The target was nitrogen regulatory protein P-II 2, from bacteria.

Target sequence: MQLVTAIIQPFMVDRLTRALRKANVPGYTVIDVEGSVNVADEPVSAMPRVRVDVAVNDARADEVMEIMANTVRTHQKGDGIVYAIPISRFVHIETGKADMKALE

Starting minibinder: GNLKLVKELLELLDKFDPENVQDIAAYYARKFGGVDPDKVTPISFFGAMSDKVLNALIDYVKKYKDTATINSVGYLVYKLAKEYPDDVDWSLIN

A model of the two together, with the target as the first chain:
């Protein structure tokens, strides 16, 4: 299992979640966050961002990362980042299963 | 806000993908105004702004030209709506 996380401009969130639903991603979490960036040669310590987390099986991690990056890419400064980290232990609370394969 | 200023701003924003401008409008109308994003257009969104806020956006895009990005415009919209809440009348968006 991988946790795929995108940190994006807030206005991209609805476009991204639509793309994830279209790709049959079983679920995601959206978190309002703040980041630090340079704007016009001055740091902005409270610039709004959105974090979108998706827990996926290892086989889908690269696909989901590509979907998230391609959906929100403008090729301009401030597009954000996407990364994946391994989930050492996973439980689907409803079913007690240790992966998401039964929900795909 | 003044329709002439709204049209001037939208002409300056024509260099950006119209989907990105629409998404800025829809997101912040929902976030700050509780407006149904499906009822939001760029005209209705920027039309809800005062002439002061419209001129600030126009001046920014004119000054920074190619260094004004869709992401920096999105941030400025956020900042102006947050810092000057009385300069945006969300009830004008239906």
């Amino acid at each position: 299992m991988q946790l795929v996380t995108a940190i994006i401009q807030p206005f991209m969130v609805d476009r991204l979640t639509r793309a994830l639903r279209k790709a049959n991603v079983p679920g995601y979490t959206v978190i309002d966050v703040e980041g630090s960036v340079n704007v016009a040669d001055e740091p902005v310590s409270a610039m709004p961002r959105v974090r979108v987390d998706v827990a996926v099986n290892d086989a889908r991690a690269d696909e989901v990362m590509e979907i998230m990056a391609n959906t929100v890419r403008t090729h301009q400064k401030g597009d954000g980042i996407v990364y994946a980290i391994p989930i050492s232990r996973f439980v689907h609370i409803e079913t007690g299963k240790a992966d998401m394969k039964a929900l795909e | 806000g003044n329709l002439k200023l709204v049209k001037e701003l939208l002409e300056l924003l024509d260099k950006f993908d119209p989907e990105n401008v629409q998404d800025i409008a829809a997101y912040y109308a929902r976030k700050f105004g509780g407006v149904d994003p499906d009822k939001v257009t760029p005209i209705s969104f920027f039309g809800a702004m005062s002439d002061k806020v419209l001129n600030a956006l126009i001046d920014y895009v004119k000054k920074y030209k190619d260094t004004a990005t869709i992401n920096s415009v999105g941030y400025l919209v956020y900042k102006l709506a947050k810092e000057y809440p009385d300069d945006v009348d969300w009830s004008l968006i239906n």

Every structure and binding outcome here was predicted from a modeled interface, and none was measured.

## Step 1

The starting binder, the first template, received Y27L, Y64H and Y75T. Y27 (helix 2) had rested against target P10, F11 and V13, and Y75 (helix 5) against target V44, M47 and P48; Y64 (helix 4) had no stable contact. Predicted target engagement was greatly reduced. No reliable pose emerged, possibly because two packing surfaces shrank at once.

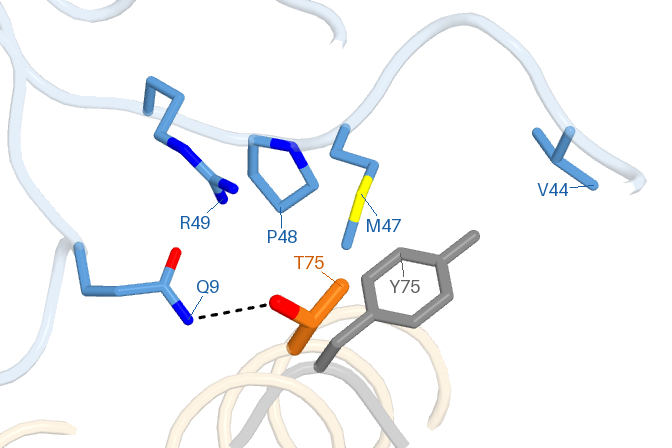
Binder Y75T, with the old side chain gray, the new one orange, and target residues including V44, M47 and P48 blue. Each close-up shows one of several predicted models, with close polar atoms joined by dashes; the description keeps to bonds found in a majority of the models.

## Step 2

Y27F, Y28A and Y78S replaced three tyrosines. Y27 had covered target P10, F11 and V13, Y28 had grazed P10, and Y78 (helix 5) had met target P48. Introduced together, the substitutions severely compromised predicted affinity. The binder could not be placed with confidence, so contacts offered no explanation.

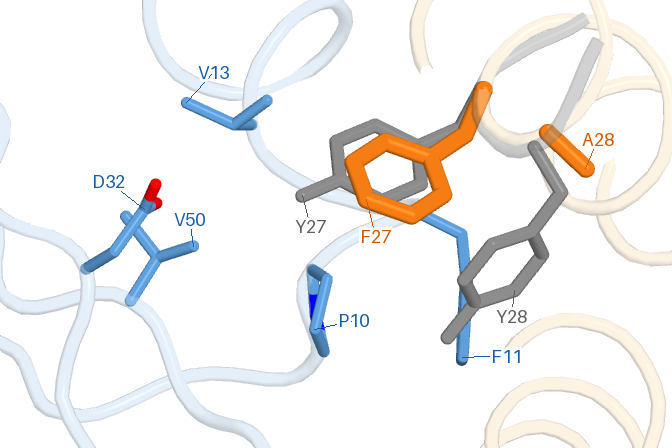
Binder Y27F and Y28A near target P10, F11 and V13.

## Step 3

E19D, I24Y and Y27E altered helix 2, where E19 had formed a salt bridge with target R15, and I24 and Y27 had shared target F11. Adding them was expected to make binding much weaker. The pose was uncertain, though a charge and a bulkier ring may have suited the nonpolar patch poorly.

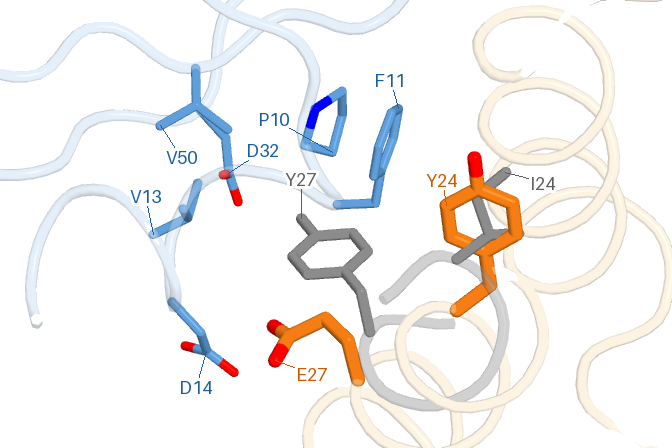
Binder Y27E and I24Y near target P10, F11, V13 and D14.

## Step 4

D23N, I70Q and Y75K were evaluated together. D23 (helix 2) had paired with target R15, I70 (helix 5) had contacted target T74 and Q76, and Y75 had covered target V44, M47 and P48. The predicted effect on binding was strongly unfavorable. Without a dependable pose, the cause remained unresolved.

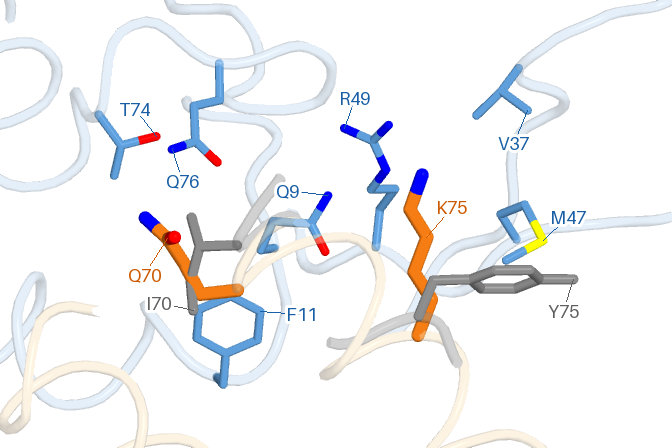
Binder Y75K and I70Q near target M47, R49, T74 and Q76.

## Step 5

I24K and Y27K put lysines at two positions that had packed against target F11. Judged against the template, the variant's predicted hold was far looser. No trustworthy pose resulted; burying charged groups against a phenyl ring was a plausible cost.

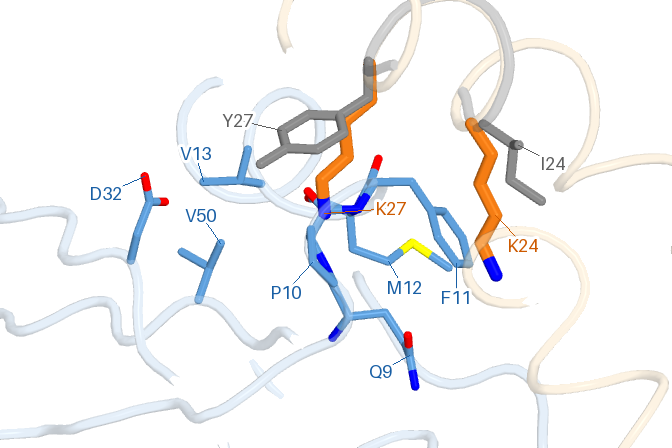
Binder Y27K and I24K, overlaid on the template's pose, near target P10, F11 and V13.

## Step 6

D23E and N71S changed two polar contacts. D23 had paired with target R15, while N71 (helix 5) had sat against target Q9 and G78, hydrogen bonding to target D79 and the K77 backbone. The pair appeared highly detrimental to predicted binding.

E23 kept target R15 and added R18. S71 formed hydrogen bonds with target Q9 and R49 but lost those to K77 and D79, suggesting that serine was too short to secure that loop. The starting design remained the template.

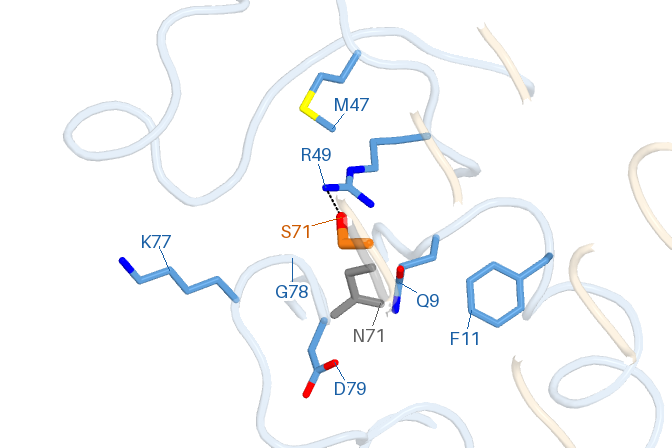
Binder N71S near target Q9, R49, K77, G78 and D79.

## Step 7

Y60K, Y75D and K79L came next. Y75 had lain against target V44, M47 and P48, whereas Y60 (helix 4) and K79 (helix 5) had lacked stable contacts. Predicted engagement improved, and this variant became the template.

D75 formed a salt bridge with target R49, hydrogen bonded to Q9 and touched V39 and M47. L79 also met target M47, while K60 only grazed target E42. Elsewhere, binder Y64, T69 and N71 gained contacts with target A40, K77 and Q9, respectively. Pairing the arginine with an acid while leucine covered the methionine probably helped, although no substitution was tested alone.

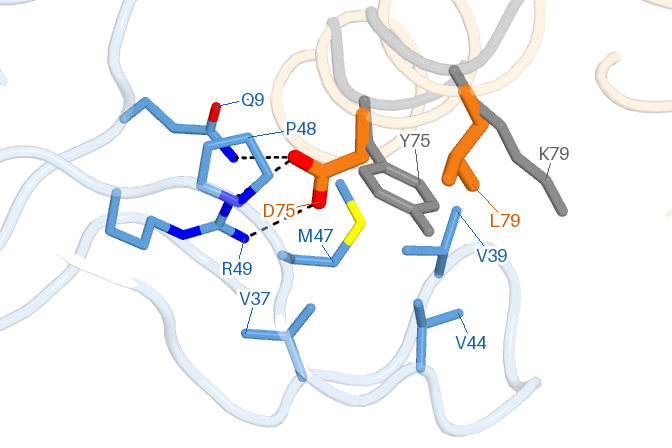
Binder Y75D and K79L near target Q9, V39, M47 and R49.

## Step 8

I70V and L79R modified helix 5. I70 had touched target T74 and made a backbone hydrogen bond to Q76; L79 had covered target M47. Once introduced, they lowered predicted affinity. V70 and R79 kept the same partners, so the contacts did not explain the decline, though both substitutions reduced hydrophobic character.

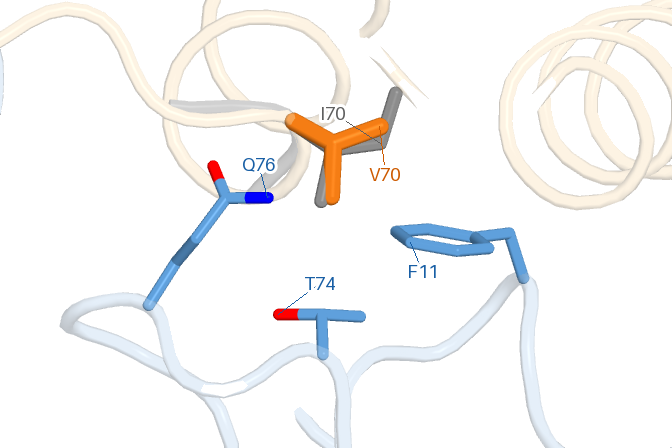
Binder I70V near target F11, T74 and Q76.

## Step 9

Y27H was combined with A68V. Y27 had rested on target P10, F11 and V13, and A68, in a binder loop, had no lasting contact. Adding both was expected to tighten binding, and both were carried forward.

H27 still packed against target P10 and F11 and gained a hydrogen bond to the P10 backbone, while V68 found no stable partner. A compact ring that also donates a hydrogen bond may have suited this site, but an indirect contribution from V68 could not be excluded.

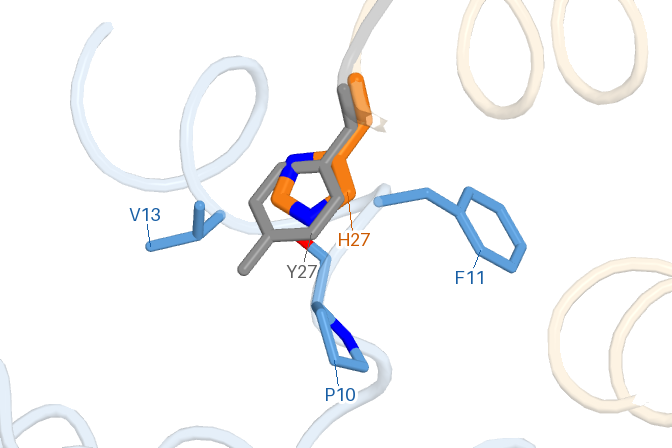
Binder Y27H near target P10, F11 and V13.

## Step 10

H27A, D75K and L76F were evaluated next. H27 had engaged target P10 and F11; D75, target Q9, V39, M47 and R49; and L76 (helix 5), target V39. The computed call on binding was strongly unfavorable.

A27 retained only target F11, K75 touched only target V44, and F76 had no stable partner. Binder Y28 gained target P10 and F11, but binder Y64 lost target A40 and E42. Reversing the charge beside target R49 probably contributed, as may the missing histidine hydrogen bond.

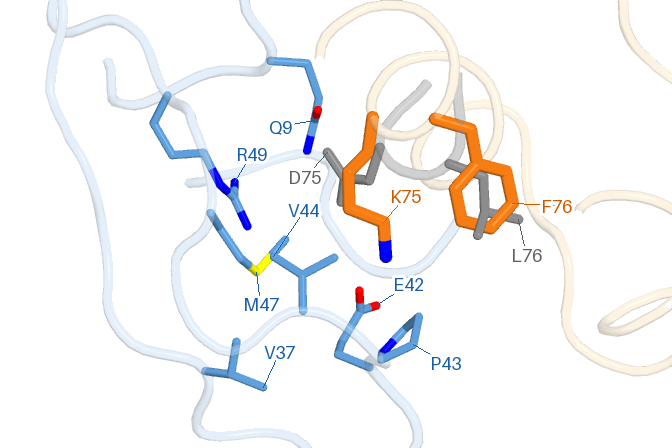
Binder D75K and L76F near target Q9, V44, M47 and R49.

## Step 11

D23A and Y28W replaced an acid paired with target R15 and a tyrosine that had just brushed target P10. Against the template, the modeled hold was about as firm, and neither substitution was kept.

A23 met target F11, W28 lay against target P10 and P48, and binder K31 gained a salt bridge with target D32. Either the original salt bridge was dispensable or the new contacts offset its loss.

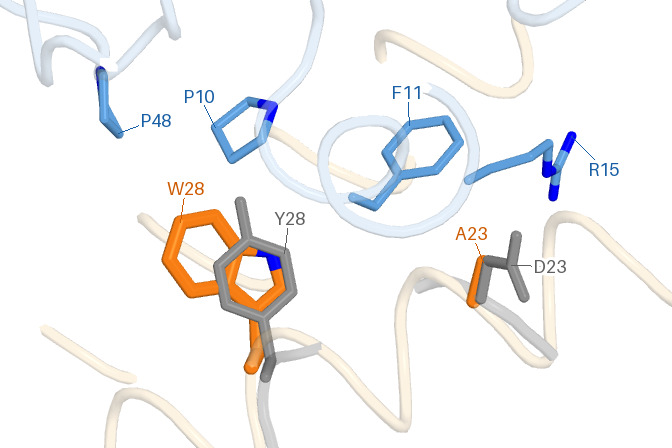
Binder D23A and Y28W near target P10, F11, R15 and P48.

## Step 12

D23Q and D75N neutralized the acids that had paired with target R15 and R49, respectively. In the prediction, this appeared very harmful to binding.

Q23 touched target F11, and N75 kept only target M47, losing the bonds to Q9 and R49. Since removing the charge at binder position 23 had been tolerated in step 11, albeit alongside Y28W, the charge at 75 seemed the likelier requirement.

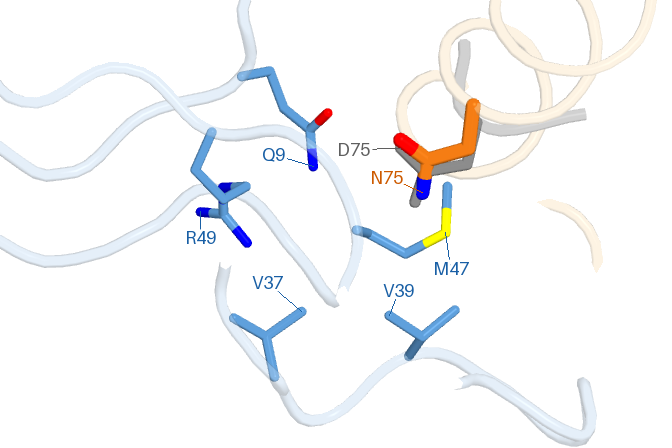
Binder D75N near target Q9, V39, M47 and R49.

## Step 13

D23E, H27V and L79A changed residues that had contacted target R15, the P10–F11 patch and M47, respectively. Adding them was predicted to weaken binding greatly.

E23 kept the salt bridge but approached the like-charged target D14, and binder E19 lost target R15. V27 touched target F11 and D14 without bonding to P10, and A79 no longer reached target M47. Repulsion, a lost hydrogen bond and thinner packing could each have mattered.

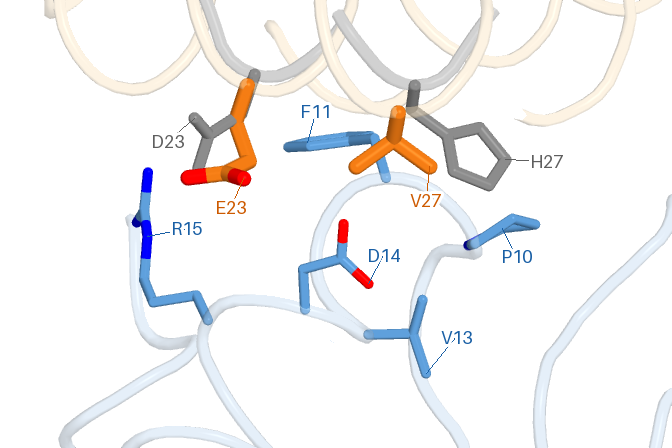
Binder H27V and D23E near target P10, F11, D14 and R15.

## Step 14

Y64T and I70D were assessed together. Y64 had lain against target A40 and E42, hydrogen bonding to the latter, and I70 against target T74 and Q76. The predicted effect was markedly unfavorable.

T64 kept only target A40, and D70 hydrogen bonded to target Q76 but lost the isoleucine's packing. Binder N71 and D75 also lost hydrogen bonds to target Q9, suggesting that the larger side chains had helped seat the neighboring polar network.

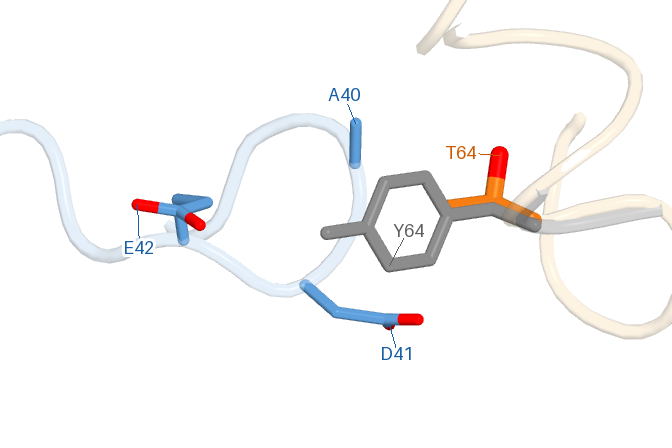
Binder Y64T near target A40, D41 and E42.

## Step 15

H27D, G74V and L79I followed. H27 had engaged target P10 and F11, G74 (helix 5) had skimmed target F11, and L79 had covered target M47. Relative to the template, the computed hold was far looser. No pose was reliable, so crowding by valine and a misplaced charge near target F11 remained conjectures.

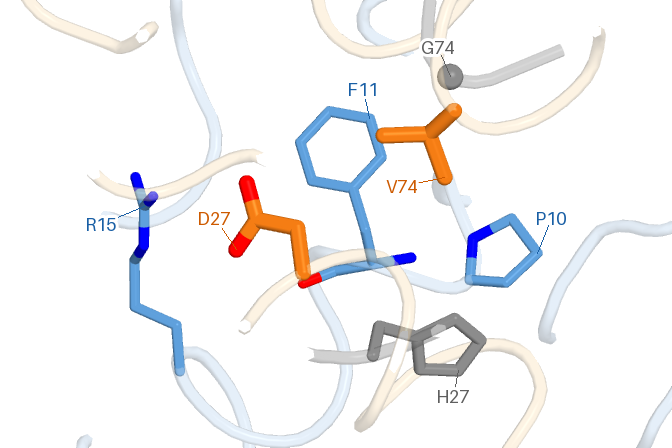
Binder H27D and G74V, overlaid on the template's pose, near target P10, F11 and R15.

## Step 16

S72D and L76F altered helix 5, where S72 had grazed target V39 and A40, and L76 had rested on target V39. The pair appeared beneficial to predicted binding and entered the template.

D72 packed against target A40 and hydrogen bonded to its backbone, and F76 covered target V39 and A40, although binder T67 lost target D41. Together they probably gripped this stretch more closely. F76 had found no partner in step 10, alongside H27A and D75K, so its value seemed to depend on context.

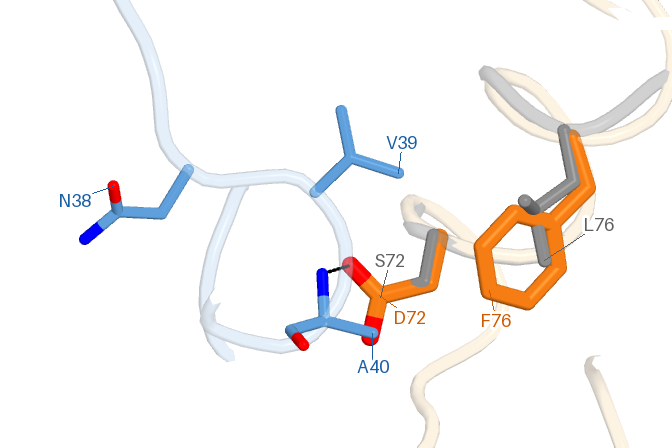
Binder S72D and L76F near target N38, V39 and A40.

## Step 17

I24L and Y64W replaced an isoleucine lying against target F11 and a tyrosine that had touched target A40 and hydrogen bonded to E42. Predicted engagement was comparable to that of the template, which was retained.

L24 still met target F11, while W64 spread over target A40, D41 and E42 without the hydrogen bond. Broader packing may have compensated.

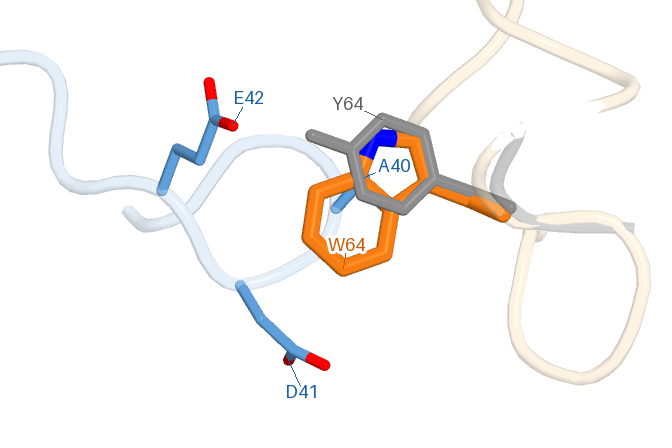
Binder Y64W near target A40, D41 and E42.

## Step 18

Y64E and Y78N removed two rings: Y64 had engaged target A40 and E42, and Y78 had covered target M47 and P48. Introduced into the binder, they sharply compromised predicted affinity.

E64 had no stable contact, N78 only brushed target P48, and binder N20 and D72 lost hydrogen bonds to target R15 and A40. Lost aromatic packing was a likely cause, perhaps compounded by repulsion from target E42.

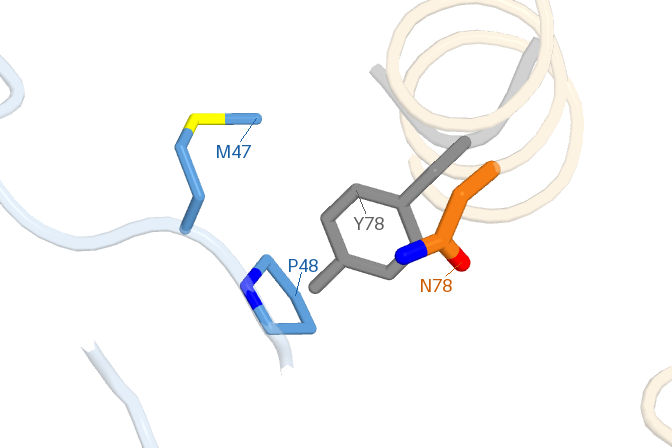
Binder Y78N near target M47 and P48.

## Step 19

K63N, Y64K and N71G were combined. K63 (helix 4) had grazed target E42, Y64 had engaged target A40 and E42, and N71 had hydrogen bonded to target Q9, K77, G78 and D79. Adding them was expected to weaken binding, and the template stood.

N63 had no stable contact, K64 kept only target A40, and G71 merely skimmed target Q9 and F11. Binder T69 also lost target K77. Losing the asparagine's network probably hurt, perhaps cushioned by binder N20 and I70 newly meeting target F11.

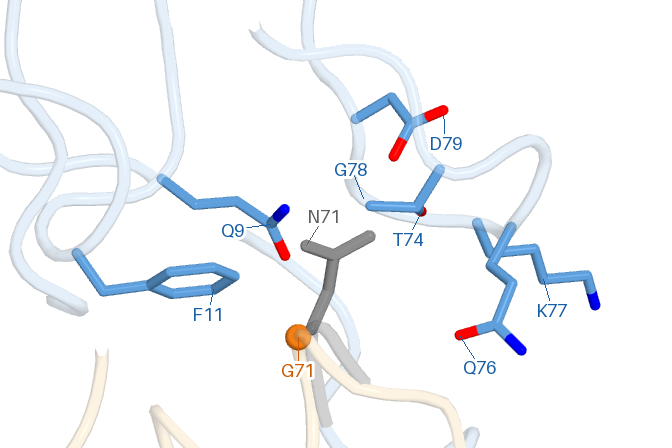
Binder N71G near target Q9, K77, G78 and D79.

## The final design

The best design came from step 16 and was predicted to bind far better than the start, with a confidently modeled interface. It carried Y27H, Y60K, A68V, S72D, Y75D, L76F and K79L.

Final sequence: GNLKLVKELLELLDKFDPENVQDIAAHYARKFGGVDPDKVTPISFFGAMSDKVLNALIDKVKKYKDTVTINDVGDFVYLLAKEYPDDVDWSLIN

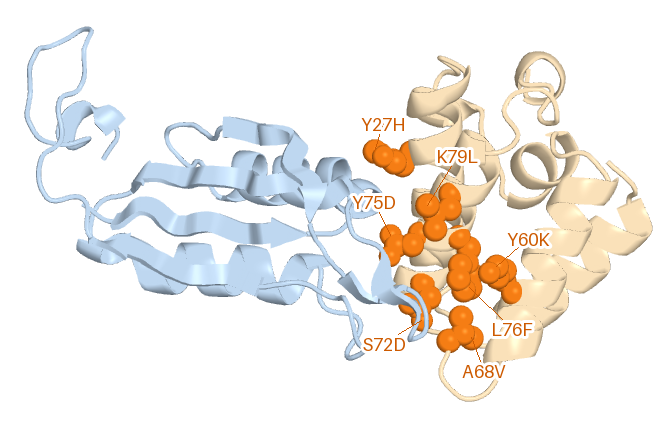
The final complex, with the target pale blue, the binder pale orange, and side chains that differ from the start as orange spheres.

## What the predictions favored

Binder helices 2 and 5 carried most of the interface. Because substitutions always came in groups, the preferences at each position were inferred.

On helix 2, the predictions favored isoleucine or leucine at 24 against target F11, and histidine at 27 to combine packing with a hydrogen bond to the target P10 backbone. Binder E19, N20 and D23 engaged target R15, although D23 was replaceable in one combination.

On helix 5, they favored isoleucine at 70 and asparagine at 71 against the target's T74–D79 loop, and aspartate at 75 for target R49 and Q9. Aspartate at 72 and phenylalanine at 76 suited target V39 and A40, while tyrosine at 78 and leucine at 79 covered the target's M47–P48 patch. On helix 4, tyrosine or tryptophan at 64 suited target A40 and E42.

The binder changes to avoid, on these predictions, were charges at 24 or 27, neutralizing or reversing D75, shortening N71, and smaller or more polar replacements at 64, 70, 78 and 79.